# Fitting a nanobody to a bacterial nucleotidyltransferase

Our target is a nucleotidyltransferase from bacteria. The site we are looking at is mostly helical, with glutamates and lysines scattered among hydrophobic side chains and a tyrosine.

Here is the target: MYKRDWRLFLMEILESINKIEKYTENIKSFEDFLLDSKTVDAVIRNLEIIGEAAGKIPEEIRNKANNIQWRQIIGLRNRLIHGYFAIDIAIVWEILQKDMPELKKNLLENFYSDIENLK

And here is our starting binder, a nanobody: QVQLVESGGGLAKPGGSLRLSCVATGTIDSDNIMGWYRQAPGKDRELVAEIFFTGKIKYADSVKGRFTISRDDAKNAVYLQMSDLKSEDTAVYYCNIVLLLSSDRPVGLRRYWGQGTRVTVSS

A model of the two together, with the target as the first chain:
């Protein structure tokens, strides 16, 4: 198994986090976020990308960073959907305020040296 | 473009102290990792200490309890307080910064190095 494949999925997660940060850098409240449906849609798309990329990382690599809530991240799409009809935008906002910064912190603290030499 | 300027190296006696300083200039993203490596004559460069933008700190086992790393984000500076110096601490000390280059597509991690400052510990 090639070590470089899983590092590319880590970089994909970081890229999507970076995009979300850029999209929301000037949004300071939940009400402003809720009213910006284009930004909400872009954020949700990137959260889905994060979950899919996390699911492609081998379990043995995920176990090296047991302080990361991998199952919650991999199931992120299901966490966003409540029932048949709607994504709960308040849950998206909570993820941006708490879970996403924690994920970025833990990814860099556990893996920065593994991905430093990628381009 | 990033430049790192170290200062504070010099001559110390065993048991003494020195404080190294390093200031980064240029375009510095806030989500960075700053640190100190050292290279003794005839040896490979090795990690001494690093400090993440999150406040997490890592030390080499050989300096744990004797050296303290800290950072000043307003100045883009990192410091290494060296105490209880030993002859084996003699080396060139290199400041470094790892940047998450958020403007790159895809994003990348890049490491930049200072020119080094010499620390000599001798009786």
């Amino acid at each position: 198994m090639y070590k470089r494949d899983w590092r590319l999925f880590l970089m994909e997660i970081l890229e999507s986090i970076n995009k979300i940060e850029k999209y929301t850098e000037n949004i300071k409240s939940f009400e402003d976020f809720l009213l910006d449906s284009k930004t909400v849609d872009a954020v949700i798309r990137n959260l889905e990308i994060i979950g899919e990329a996390a699911g492609k990382i081998p379990e043995e690599i995920r176990n090296k960073a047991n302080n990361i809530q991998w199952r919650q991240i991999i199931g992120l799409r299901n966490r966003l959907i409540h029932g048949y009809f709607a994504i709960d935008i308040a849950i998206v906002w909570e993820i941006l305020q708490k879970d996403m910064p924690e994920l970025k912190k833990n990814l860099l603290e556990n893996f920065y040296s593994d991905i430093e030499n990628l381009k | 473009q990033v430049q790192l300027v170290e200062s504070g190296g010099g001559l110390a006696k065993p048991g003494g102290s020195l404080r190294l300083s390093c200031v980064a200039t240029g375009t510095i993203d806030s989500d960075n990792i700053m640190g100190w490596y050292r290279q003794a004559p005839g040896k490979d460069r090795e990690l001494v200490a690093e400090i993440f933008f999150t406040g997490k700190i890592k030390y080499a086992d050989s300096v744990k309890g004797r050296f303290t790393i800290s950072r000043d984000d307003a100045k883009n500076a990192v410091y290494l307080q060296m105490s209880d110096l030993k002859s084996e601490d003699t080396a060139v000390y290199y400041c470094n910064i790892v940047l998450l280059l958020s403007s790159d597509r895809p994003v990348g991690l890049r490491r930049y190095w200072g020119q080094g400052t010499r620390v000599t510990v001798s009786s």

The structures are modeled, so take every effect on binding as a prediction, with no measurement behind it. Numbering is sequential along each chain, without an antibody scheme.

Let's get our bearings. At the start, binder residues I33, E50, F52, V98 and L109 gather around target Y112. The binder's CDR2 loop meets target K105, L108 and E109, while CDR1 reaches target K104 and CDR3 stretches from target E15 to E116. Each mutant is made from the best design so far, which I'll call the template, and is compared with it.

## CDR2 and CDR3 against the helices

We begin with K56E in CDR2, plus L100V and R105F in CDR3. Following these mutations, the complex is predicted to be far less stable. In the template, binder K56 rests against target E109, binder L100 grazes target K104, and binder R105 sits near another positive charge, target K19. The mutant has no reliable pose, so we cannot read its contacts. A glutamate at 56 might repel target E109, but any of the three mutations could contribute.

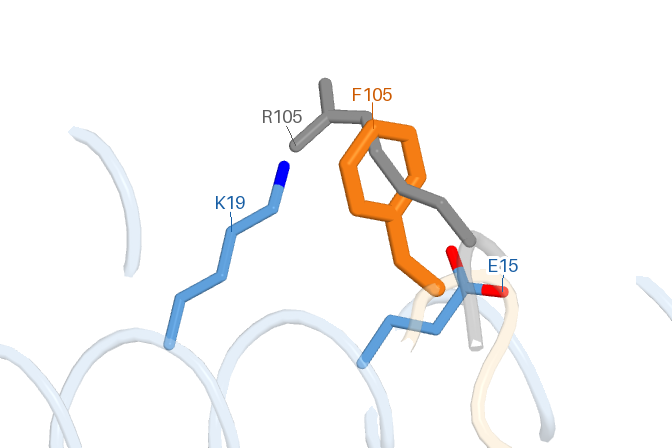
Here is R105F near target E15 and K19, with the old side chain gray, the new one orange and the target's residues blue. Only one of the repeated predictions is pictured each time, with dashes for its possible hydrogen bonds; only those that persist from model to model count as bonds in the text.

Next come F52V, K56V and R105G. Predicted binding is far worse than the template's. Binder F52 had been lying against target E109 and Y112, with binder K56 also touching that glutamate. All three side chains get shorter, and the binder can no longer be placed with confidence. Lost packing is a reasonable guess.

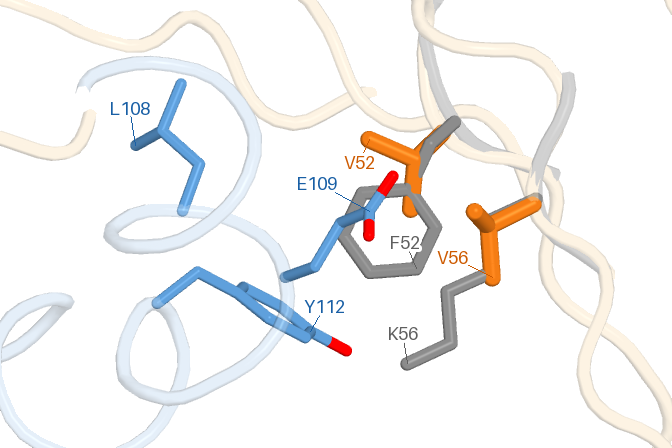
K56V and F52V are shown with target L108, E109 and Y112, the mutant laid onto the template's pose.

Now take K56N alone. It is likely a large setback, and again the pose is uncertain. This time we can assign the loss to position 56. I infer that a long, positive side chain suits the neighborhood of target E109, which would also fit the mutants carrying glutamate and valine here.

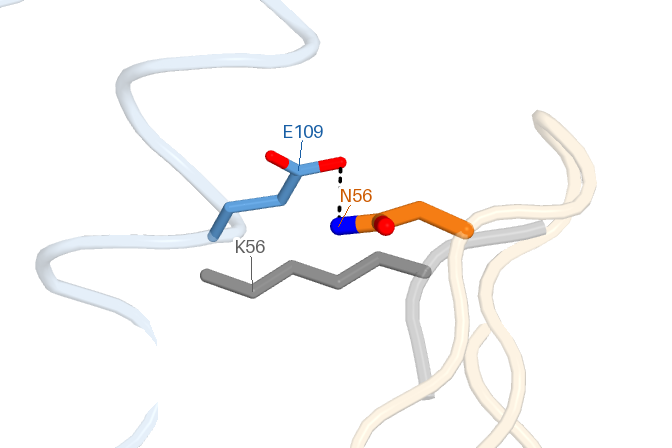
This is K56N beside target E109.

What about E50V with V107I? The modeled interaction with the target suffers badly. In the template, binder E50 both touches target Y112 and hydrogen-bonds to it, while binder V107 leans on target E15. A valine side chain cannot make that hydrogen bond, and isoleucine needs extra room, but without a dependable pose these remain possibilities.

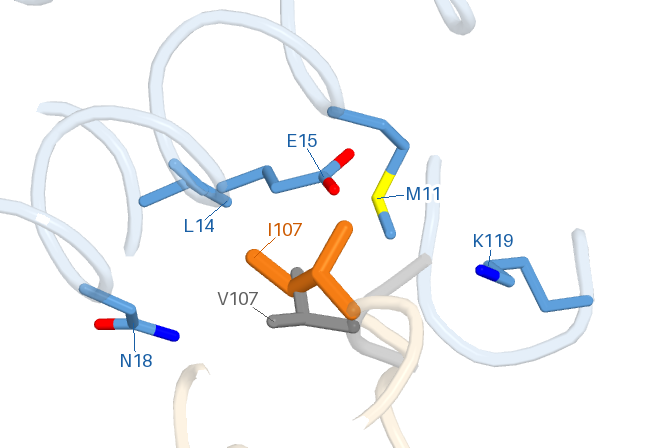
V107I appears among target M11, L14, E15 and N18.

Following F52K and L100Q, the computed complex is much less stable. The binder gives up the ring that lay against target E109 and Y112, along with a leucine that only brushed target K104. No convincing arrangement emerges, and we cannot separate the two effects.

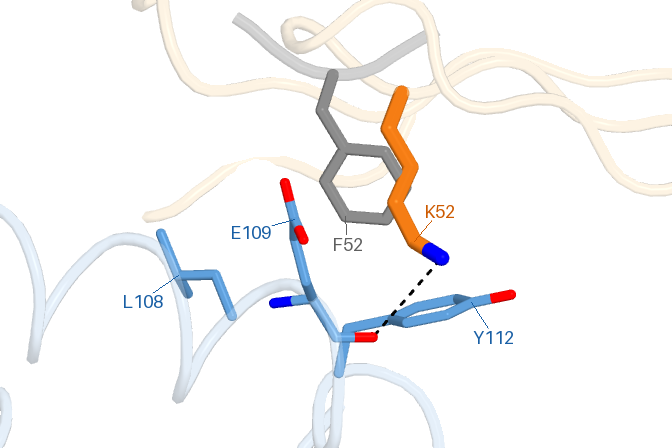
Here we see F52K with target L108, E109 and Y112.

## Polar contacts around the site

The next mutant pairs E50L with R111H. Its binding is expected to be worse than the template's. Leucine at 50 still touches target Y112, but the hydrogen bond is gone. Binder R111 had a salt bridge with target E116, whereas histidine hydrogen-bonds to that residue's backbone. Meanwhile, contact with target L108 passes from binder L109 to binder L100. Giving up two well-matched polar interactions plausibly costs more than the replacements return.

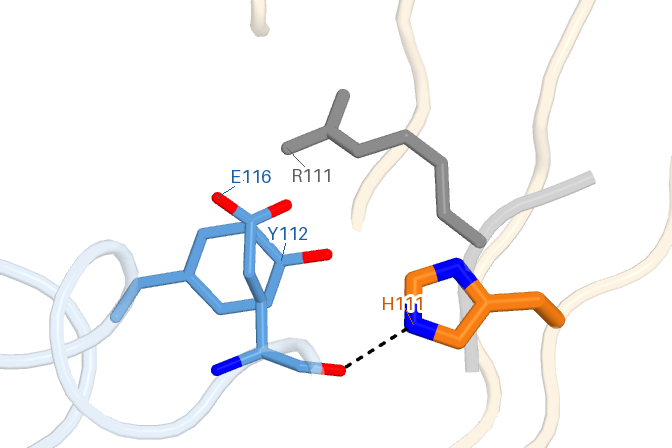
R111H is drawn with target Y112 and E116.

Now we combine D31I in CDR1 with S102P and P106R in CDR3. Together they are likely a major setback. Binder D31 had formed a salt bridge with target K104, despite lying near the like-charged target E21. Binder S102 and P106 had only skimmed target N18 and E15, respectively. The new pose is too uncertain to interpret, although isoleucine cannot keep a salt bridge, and adding one proline while removing another could reshape the loop.

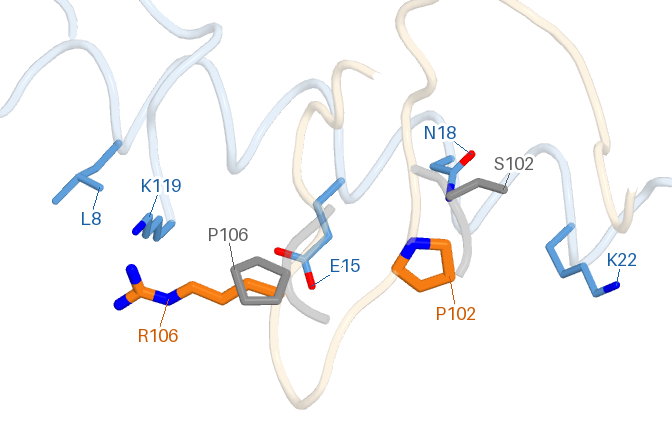
This view shows P106R and S102P with target residues including E15, N18 and K22.

Still on the starting design, we try T54S. The predicted interaction benefits, and this mutant becomes the template. Serine does what threonine did, touching target K105 and hydrogen-bonding to target E109. The difference is next door, where binder F53 now also reaches target K105. Perhaps dropping the methyl group lets the loop settle while the hydroxyl keeps its partner.

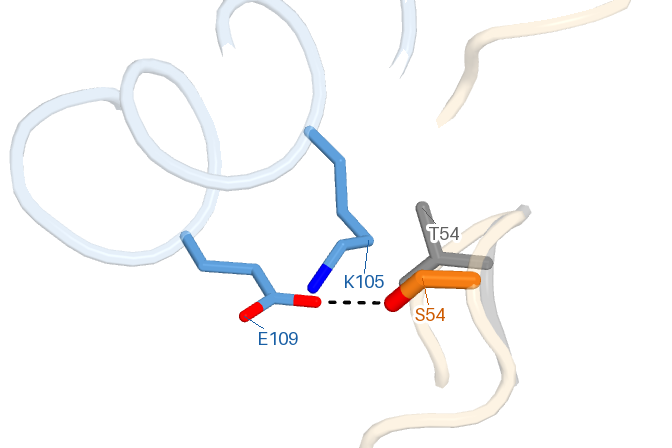
Here is T54S with target K105 and E109.

## CDR3, from target E15 to E116

Following D104G and P106R, the complex is predicted to be more stable, so we carry both forward. Where proline made only glancing contact with target E15, arginine forms a salt bridge. Binder V107 also gains contact with target L14, although a backbone hydrogen bond between binder L109 and target N117 is lost.

The salt bridge is the tempting explanation, since binder position 104 has no lasting contact before or after. Still, glycine could help by loosening the loop. Notice that we have already met P106R in a mutant that fared badly: a group's outcome is no verdict on each member.

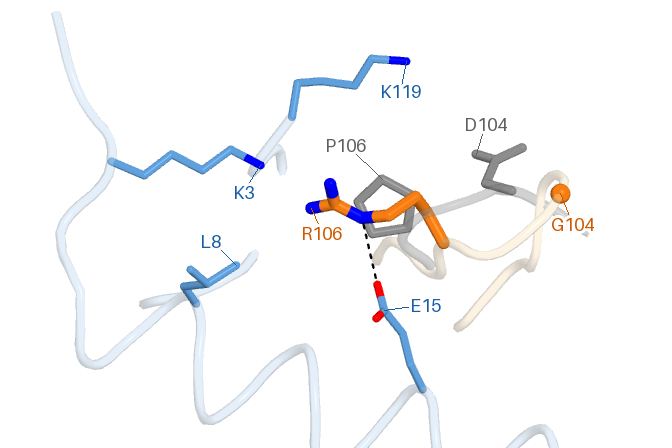
P106R and D104G appear with target K3, L8, E15 and K119.

Farther along the loop, we make L109V and R110K. Modeled binding is worse than the template's. Binder L109 spanned target Y112, I115 and E116. Valine keeps the latter two and makes a backbone hydrogen bond with target N117, but it no longer reaches the tyrosine. Binder position 110 goes from no steady contact to brushing target N117, and binder V107 loses a backbone hydrogen bond to target E15. I suspect leucine's reach matters, though this pair cannot prove it.

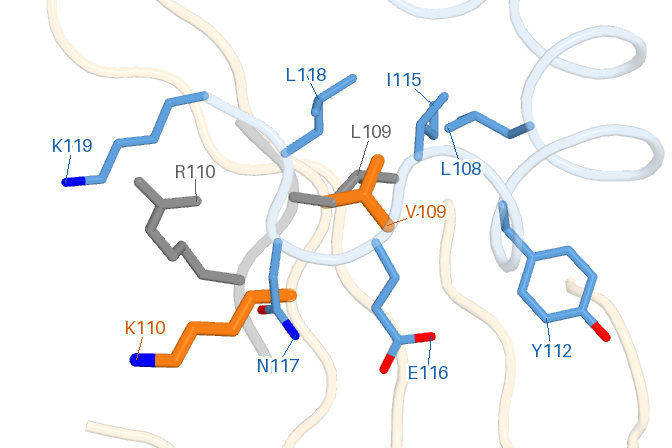
L109V and R110K are shown with target residues including Y112, I115, E116 and N117.

## Around target K105, E109 and Y112

Now we try F52K by itself. It is likely a large step backward. Lysine keeps contact with target E109 but loses target Y112. The neighbors let go too: binder S54, K56 and V98 stop packing against target K105, E109 and Y112, respectively. A new salt bridge from binder D29 to target K104 does not make up the difference. A positive charge near a glutamate sounds attractive, yet the flat ring seems better at supporting this patch.

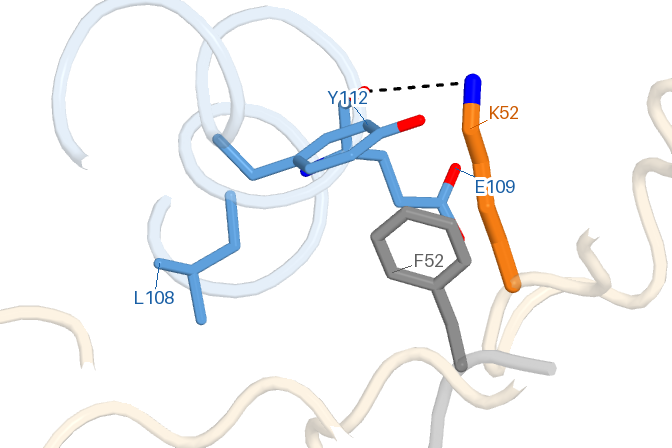
This is F52K alongside target L108, E109 and Y112.

With S54Y and R111S, the computed interaction suffers greatly. Tyrosine still touches target K105 but loses the hydrogen bond to target E109. Serine at 111 touches and hydrogen-bonds to target E116, replacing a salt bridge. Elsewhere, binder K56 gains a salt bridge with target E109, while binder R106 loses its own with target E15. Tyrosine may carry its hydroxyl too far out, though the losses in CDR3 could matter as much.

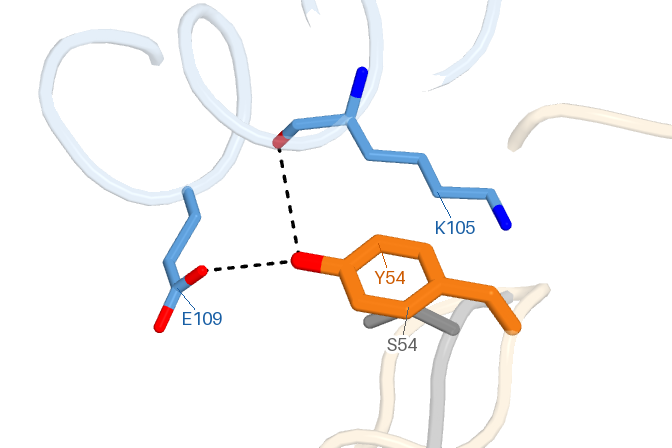
Here we see S54Y with target K105 and E109.

Following D31G, S54T and R106S, the complex is expected to be far less stable, and it has no trustworthy pose. These mutations remove the side chains that formed salt bridges with target K104 and E15, and restore the less favored threonine beside target E109. Losing charge pairs on two loops at once could well unsettle the binder.

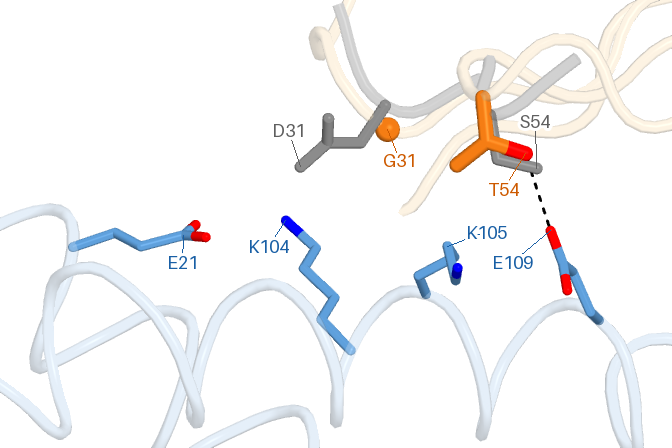
S54T and D31G are drawn with target E21, K104, K105 and E109.

## Target K19 and the CDR2 face

Next we combine I57K, R105D and G108R. Predicted binding is better than the template's, and all three are carried forward. Binder R105 had placed a positive charge near target K19; aspartate now rests against that lysine. Relief of repulsion is a sensible reading, although no salt bridge appears.

Binder position 57 has no steady contact either way, but its neighbor K58 gains a hydrogen bond to the backbone of target E109. Binder R108 grazes target M11, as glycine did, and now target L118 too. The credit belongs to the group.

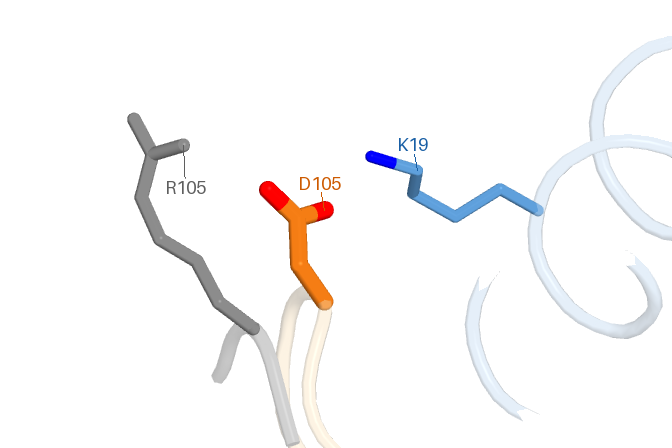
This view shows R105D beside target K19.

On this template, we make F52K again. It is likely a setback. This time lysine touches both target E109 and Y112, as phenylalanine did, and hydrogen-bonds to the glutamate's backbone. Binder F53 and S54 add contacts with that glutamate, and binder D29 forms a salt bridge with target K104.

So the contacts do not readily explain the result. One clue is that, in both single F52K mutants, binder S54 and K56 lose their packing against target K105 and E109. The ring may help hold its neighbors in place.

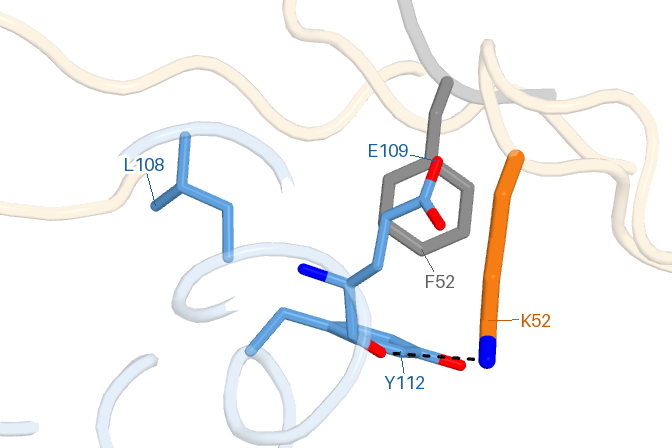
F52K is shown on this template with target L108, E109 and Y112.

## The whole interface

The best design carries T54S, I57K, D104G, R105D, P106R and G108R. It is predicted to bind far better than the starting nanobody, and its interface is modeled with confidence.

Here is its sequence: QVQLVESGGGLAKPGGSLRLSCVATGTIDSDNIMGWYRQAPGKDRELVAEIFFSGKKKYADSVKGRFTISRDDAKNAVYLQMSDLKSEDTAVYYCNIVLLLSSGDRVRLRRYWGQGTRVTVSS

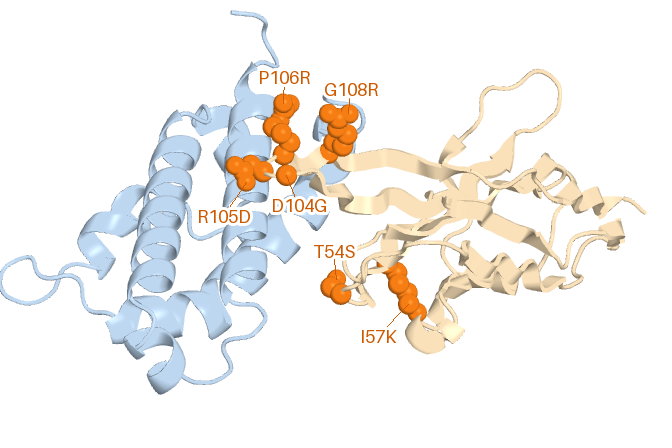
In the whole final complex, the target is pale blue, the binder pale orange, and the side chains that differ from the start are orange spheres.

So what does this target want? The predictions favor a mostly hydrophobic cluster around target Y112, made of binder I33, F52, V98 and L109, with binder E50 supplying a hydrogen bond. The clearest preferences, because single mutations isolate them, lie beside target E109: the binder does best with an aromatic ring at 52, a small hydroxyl side chain at 54 and lysine at 56.

Around that center, the predictions favor complementary charges: binder D31 with target K104, binder R106 with target E15, binder R111 with target E116, and binder D105 near target K19. That evidence comes from combined mutations, so hold it more loosely.

As for what to avoid, the models argue against trading the binder's ring at 52 for a charge or shortening its lysine at 56. More tentatively, they disfavor bulk at binder position 54, a shorter side chain at 109, and any mutation that strips one of those salt bridges of its partner.